Nanobody design against a HIRAN domain-containing protein

This site on a HIRAN domain-containing protein asks a binder to handle two kinds of chemistry side by side. Acidic and basic side chains, which need polar partners if they are buried, lie next to small nonpolar residues that offer only close, shape-dependent contact. Every structure and effect described here is computed by structure prediction, and none has been measured.

Target sequence: MSQMRTYIVGSVHHKGAREAIADLRTDEVLTLRREPHNQYDRNAVAVYDACGQMLGYIPRQDAPAVAKVLDLKLPAVAKCRAKGTTSVEINWETKQYEQQP

Starting nanobody: QVQLQESGGGLVQAGGSLRLSCAASGRTDSILAMGWFRQAPGKEREFVAAISWSRGSTNYADSVKGRFTISRDNAKNTVYLQMNSLKPEDTAVYYCAAVVLTPRSVTDKYWGQGTQVTVSS

Predicted complex (target, then binder):
């Protein structure tokens, strides 16, 4: 298992996102969706709550690593790290054949 | 494994109402959200409504906002869809869905078998 701590950006641009984030609970599971054709970032990763509410995006500096995990189809789970915040923890399985220490 | 059983579908006149129910059984302790999708003949399955299991927040497709209400009963592991002011365009097979956390911390989606809703003009 590998892990990244990151956060949600761009929530102001999505209807209902700030209200939904304010209601998140610690350890609430979030959904990641790849947007490879996003005109602003080919590595874009959208973040949704479990009900399909758009919350925002993984920030540009973290998006390449997360996009790679998703493009490789590795099982990954995102969770809210702290109640009412944009703080996110992402955990995924690592393919051993592609890793040298 | 989670099993989902829908009920409450049927034939109704335009302007009428129906209430769908979906009961979850099996490993229900890992349910994160439940909801409804629908599929009309020749169309792709589309989202209708969902409710989070922990905090009860809801999400609706624009086409049903103000007419449909989703609710839950966590003790019975059941979700309900109250459908008011039904239109012929609402005719579809309605599928219950559950989003669950698997033992490996990977989320999966489970589907019911569907219940037919037919709205006559």
């Amino acid at each position: 298992m590998s892990q990244m701590r990151t956060y949600i950006v761009g929530s102001v641009h999505h209807k209902g996102a700030r209200e939904a984030i304010a209601d998140l609970r610690t350890d609430e599971v979030l959904t990641l969706r790849r947007e490879p054709h996003n005109q602003y970032d080919r590595n874009a990763v959208a973040v949704y709550d479990a009900c399909g509410q758009m919350l925002g995006y993984i920030p540009r500096q973290d998006a390449p690593a997360v996009a790679k995990v998703l493009d490789l189809k590795l099982p990954a789970v995102a969770k809210c790290r702290a109640k009412g915040t944009t703080s996110v923890e992402i955990n995924w399985e690592t393919k051993q054949y592609e890793q040298q220490p | 494994q989670v099993q989902l059983q829908e009920s409450g579908g049927g034939l109704v006149q335009a302007g009428g109402s129906l209430r769908l129910s979906c009961a979850a059984s099996g490993r229900t302790d890992s349910i994160l959200a439940m909801g409804w999708f629908r599929q009309a003949p020749g169309k792709e399955r589309e989202f209708v409504a969902a409710i989070s299991w922990s905090r009860g927040s809801t999400n609706y497709a624009d086409s049903v906002k103000g007419r449909f209400t989703i609710s839950r009963d966590n003790a019975k592991n059941t979700v309900y869809l109250q459908m008011n002011s039904l239109k012929p365009e609402d005719t579809a097979v309605y599928y219950c869905a559950a989003v669950v956390l698997t033992p490996r911390s990977v989320t999966d989606k489970y589907w019911g078998q569907g219940t037919q809703v037919t709205v006559s003009s």

Residues are numbered sequentially along each chain, without an antibody numbering scheme. At the start, the binder's Leu32 and Ala33 in CDR1 rest against target Val29 and Ala50. In CDR2, Arg55 forms salt bridges with target Glu28 and Asp49, and in CDR3, Arg104 pairs with target Glu93. Each variant is compared with the parent, the best design up to that point, and substitutions always refer to the binder.

S52N in CDR2, with S105Y and T107I in CDR3, is predicted to improve binding. Ser52 only grazes target Cys51, whereas Asn52 hydrogen-bonds to target Glu28. Ser105 and Thr107 have no stable partners. Tyr105 lies against target Met1, Pro75 to Val77 and Asn91 to Glu93, with a backbone hydrogen bond to Ala76, and Ile107 meets target Thr31 and Val77. The larger side chains probably bury unused surface, although the credit cannot be divided. All three substitutions enter the parent.

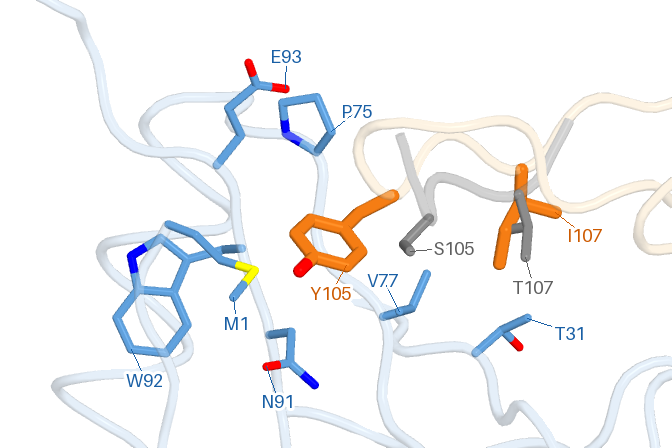
S105Y and T107I near target Thr31, Pro75, Val77 and Trp92, with old side chains in gray, new ones in orange and target residues in blue. Dashes in these pictures mark polar contacts in a single prediction; the discussion ignores those that don't recur across predictions.

With L32I in CDR1 and R55W in CDR2, predicted affinity decreases sharply, and the parent stays. No reliable complex emerges. Tryptophan cannot reproduce the arginine's salt bridges to target Glu28 and Asp49, and isoleucine shifts the branch point of the side chain touching target Val29. Either could be responsible.

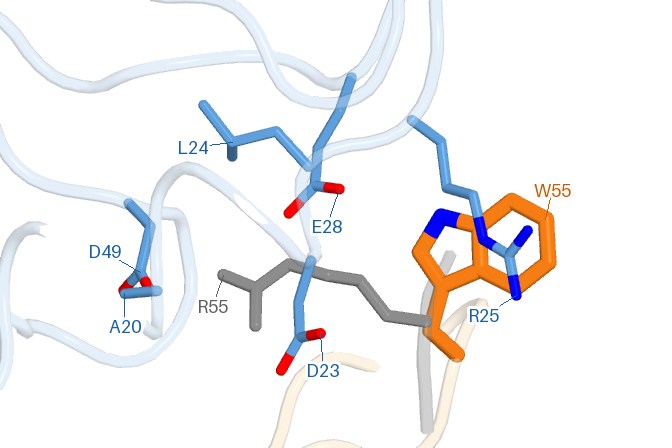
R55W beside target Asp23, Arg25, Glu28 and Asp49.

L32K together with N52F is computed to be strongly unfavorable and is dropped. The binder's placement becomes uncertain. Lysine would bring a charge to the nonpolar contact with target Val29, while phenylalanine cannot supply the hydrogen bond that Asn52 gives target Glu28.

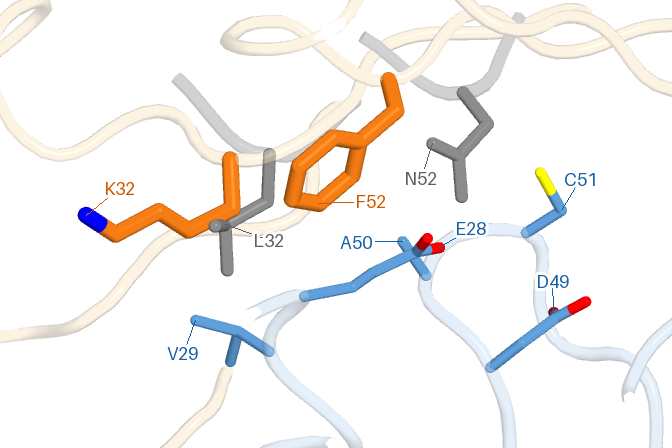
L32K and N52F near target Glu28, Val29 and Cys51.

N59L, alone in CDR2, is predicted to strengthen binding. The parent's Asn59 only brushes target Cys51, but leucine settles against both Cys51 and Gln53. A nonpolar side chain of similar size probably covers this surface without the cost of burying an amide. Leu59 is carried forward.

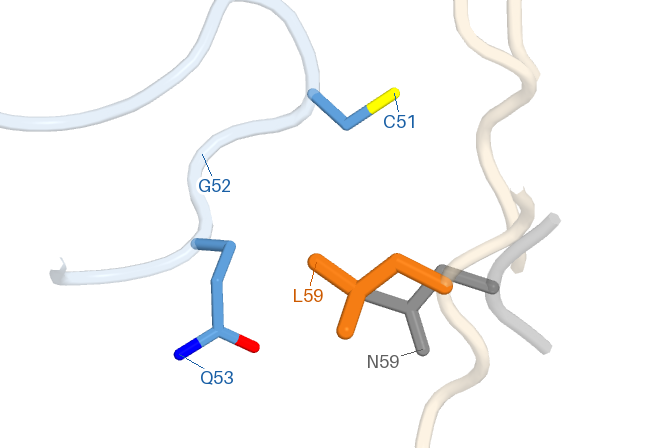
N59L beside target Cys51, Gly52 and Gln53.

Combining A33M, N52H and R104Y, one in each CDR, makes computed binding go down steeply, so the parent is kept. The model offers no dependable arrangement to inspect. Methionine may crowd target Ala50 and Cys51, histidine may miss the hydrogen bond to Glu28, and tyrosine gives up the salt bridge to Glu93.

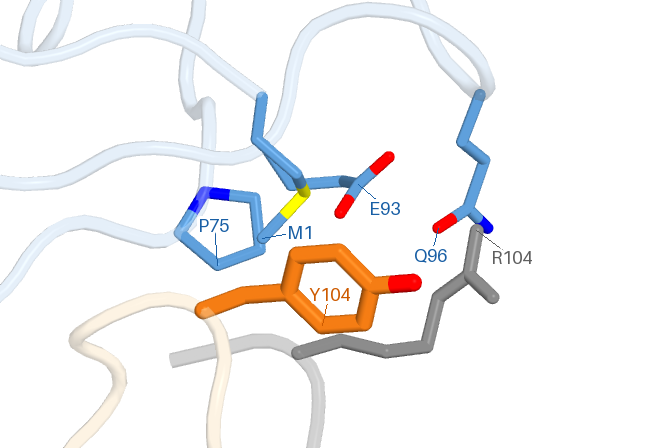
R104Y near target Pro75 and Glu93, with the variant laid onto the parent's pose.

L59G with Y105W is predicted to impair binding, and neither is retained. Glycine loses the leucine's contacts with target Cys51 and Gln53. Tryptophan keeps the tyrosine's neighbors but not the backbone hydrogen bond to target Ala76. Elsewhere some contacts form and others lapse, including that of binder Ala33 with Cys51, so the larger ring cannot be judged on its own.

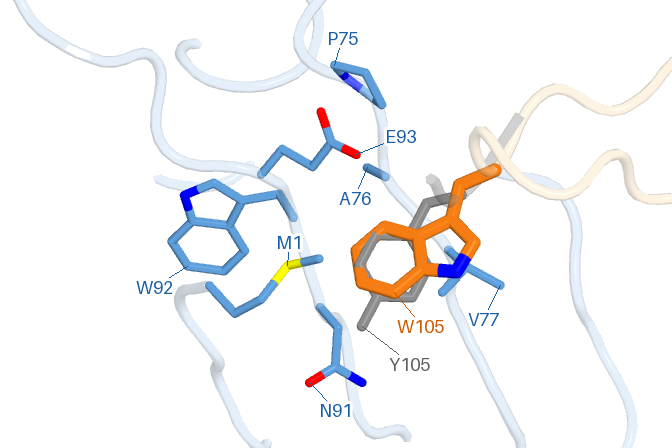
Y105W among target Pro75, Ala76, Val77, Asn91 and Trp92.

For R104Y, Y105P and D108T, all in CDR3, predicted affinity is about unchanged, and the parent remains. The salt bridge to target Glu93 disappears, Pro105 makes none of the tyrosine's contacts, and Ile107 leaves target Thr31 and Val77. Position 108 has no steady partner before or after. However, Tyr104 now reaches target Pro75, binder Val106 meets Ala76 and Val77, and binder Leu101 meets Val29. The loop appears to compensate by covering much of the same surface with different residues.

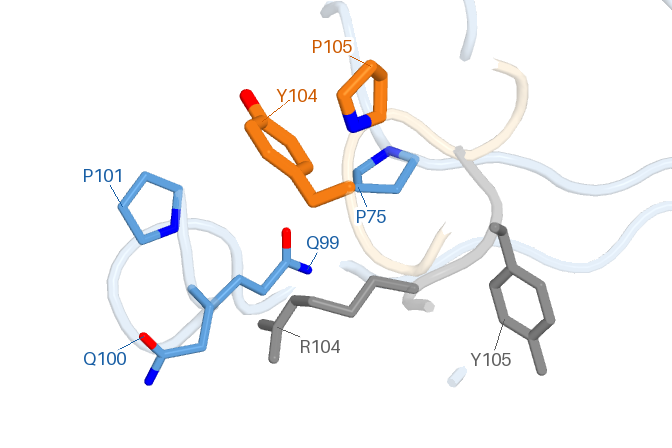
Y105P and R104Y near target Pro75, Gln99 and Pro101, with the parent laid onto the new pose.

A33W by itself is predicted to weaken binding severely and is set aside. The parent's alanine sits directly against target Ala50 and Cys51, and with tryptophan the binder finds no well-defined position. A space that suits a methyl group is probably too tight for an indole ring.

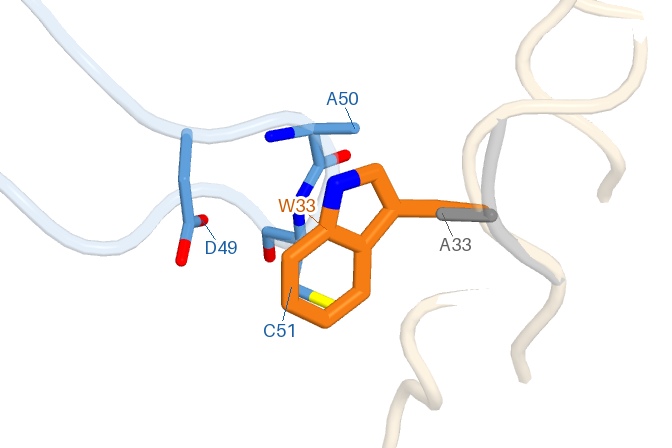
A33W beside target Asp49, Ala50 and Cys51, with the variant laid onto the parent's pose.

When A33V is joined by Y105N and I107P, computed binding falls a long way, leaving the parent in place. The modelled complex is too uncertain to assign contacts. Valine adds bulk against target Ala50 and Cys51, while the CDR3 substitutions remove the ring and the branched side chain that cover target Val77. These effects cannot be separated.

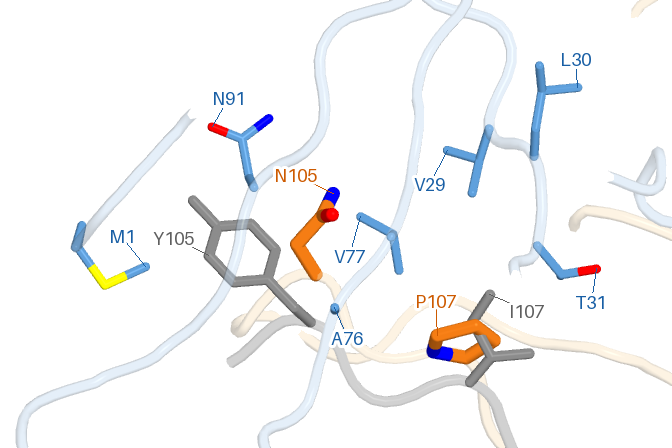
Y105N and I107P near target Thr31, Ala76 and Val77, with the variant laid onto the parent's pose.

The pair Y105S and I107H is computed to be unfavorable and is not kept. Serine only skims target Ala76 and Val77, without the tyrosine's backbone hydrogen bond. Histidine still touches target Thr31 but loses Val77, and binder Val106 leaves Pro75. Unlike in the Pro105 variant, no new contacts replace the lost nonpolar cover, which may explain the difference.

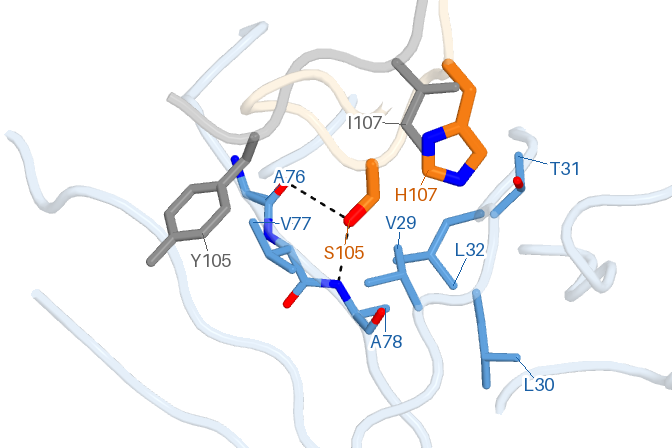
Y105S and I107H near target Thr31, Ala76 and Val77, with the parent laid onto the new pose.

L32A with I107Q is predicted to impair binding greatly, so the parent stands. Alanine no longer reaches target Val29 and only grazes Ala50. Glutamine retains target Thr31 but not Val77. Although binder Leu101 picks up Val77, Tyr105 loses target Pro75, Ala76 and Trp92, suggesting that the two substitutions loosen the interface beyond their own positions.

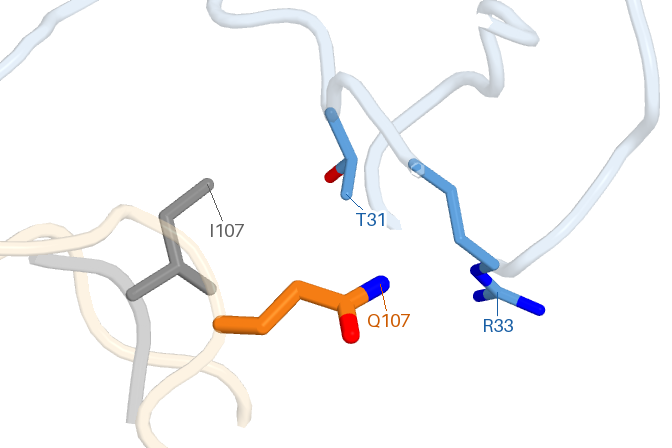
I107Q near target Thr31 and Arg33, with the parent laid onto the new pose.

With R55K and S57A in CDR2, predicted affinity increases. Arg55 forms salt bridges with target Glu28 and Asp49. Lys55 instead bridges Glu28 and Asp23, hydrogen-bonds to the Asp23 backbone and stays against Arg25. Its compact charged tip may fit this acidic cluster better. Position 57 has only marginal contact, with target Cys51 as serine and also with Asp23 as alanine. Both substitutions join the parent.

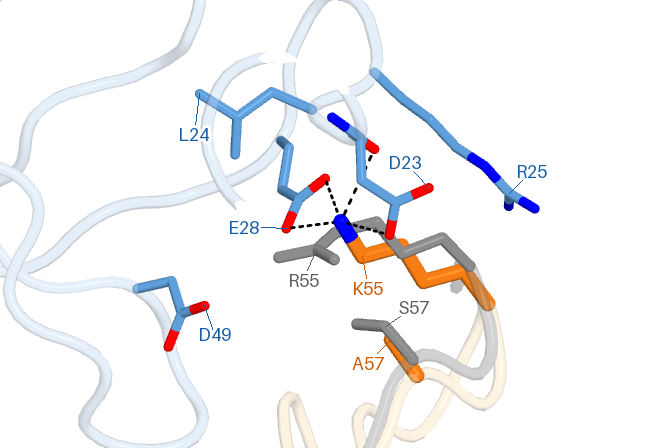
R55K and S57A near target Asp23, Arg25, Glu28 and Asp49.

L32R plus L59I is computed to be highly unfavorable and is discarded. No trustworthy binding geometry results. Arginine would place a charge by target Val29, and isoleucine, branching nearer the backbone, may not follow target Cys51, Gly52 and Gln53 as leucine does.

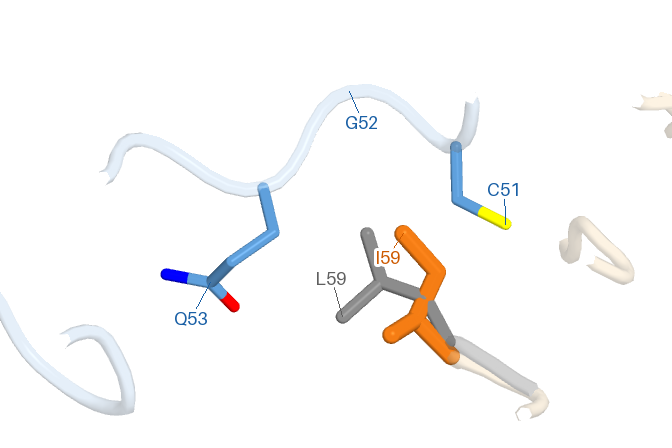
L59I beside target Cys51, Gly52 and Gln53, with the variant laid onto the parent's pose.

D29S in CDR1 and P103E in CDR3 together make computed binding go up, and both are carried forward. Neither position holds a lasting contact with the target before or after, so the contacts do not explain the gain. An effect on loop shape is possible.

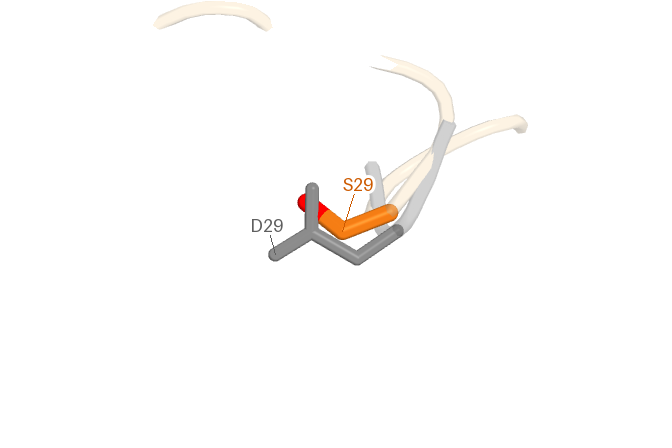
D29S, with no target residue close enough to be drawn.

K55Q, Y105F and V106Q are together predicted to weaken binding drastically, and the parent is unchanged. The model cannot place this binder with confidence. Gln55 lacks the charge for salt bridges to target Asp23 and Glu28, Phe105 keeps the ring but loses its hydroxyl, and Gln106 puts a polar group where valine touches target Pro75. No one substitution can be blamed.

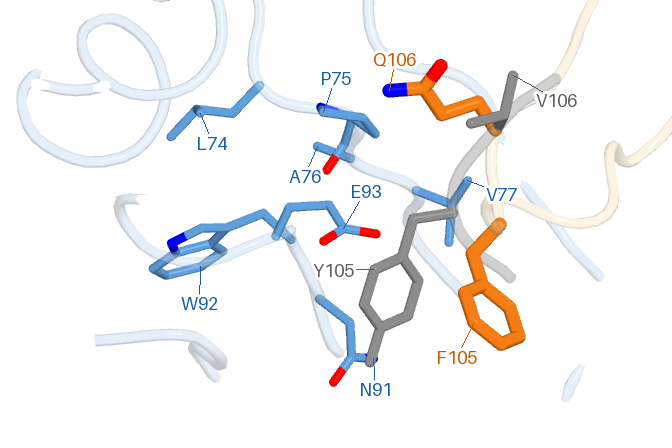
Y105F and V106Q near target Pro75, Ala76, Val77 and Trp92, with the variant laid onto the parent's pose.

With the single reversion K55R, predicted affinity decreases. Arginine regains the salt bridge to target Asp49 and keeps the one to Glu28, but loses both the salt bridge and the backbone hydrogen bond to Asp23. Since the charge is the same, the preference for lysine probably reflects geometry. Lys55 stays.

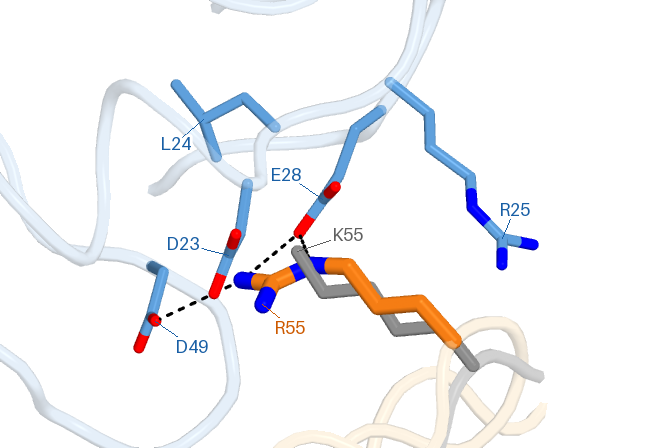
K55R beside target Asp23, Arg25, Glu28 and Asp49.

The best design carries D29S, S52N, R55K, S57A, N59L, P103E, S105Y and T107I. It has a confidently modelled interface and is predicted to bind far better than the starting nanobody.

Final sequence: QVQLQESGGGLVQAGGSLRLSCAASGRTSSILAMGWFRQAPGKEREFVAAINWSKGATLYADSVKGRFTISRDNAKNTVYLQMNSLKPEDTAVYYCAAVVLTERYVIDKYWGQGTQVTVSS

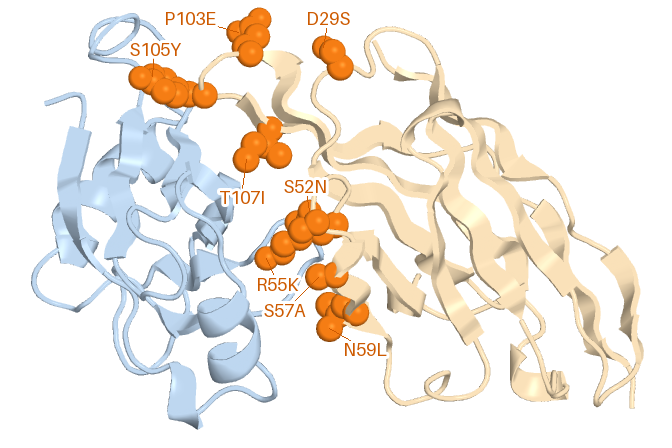
The final complex, with the target in pale blue, the binder in pale orange and side chains that differ from the start as orange spheres.

Against this target, the predictions favor lysine at binder position 55, facing Asp23 and Glu28, and leucine at 59, over Cys51 and Gln53. They also favor keeping the small Ala33 against target Ala50 and Cys51, where tryptophan is strongly disfavored. Each of these preferences has a single substitution behind it.

Evidence from combined substitutions supports a hydrogen-bonding asparagine at 52 for target Glu28 and leucine at 32 for target Val29. It also supports nonpolar CDR3 cover of the target surface around Thr31 and Pro75 to Val77. Tyr105, Val106 and Ile107 provide that cover, although a rearranged loop is predicted to do about as well. The predictions argue against bulk at 33, charge or altered shape at 32, aromatic rings at 52, a neutral residue at 55, and polar replacements that leave the surface under CDR3 uncovered.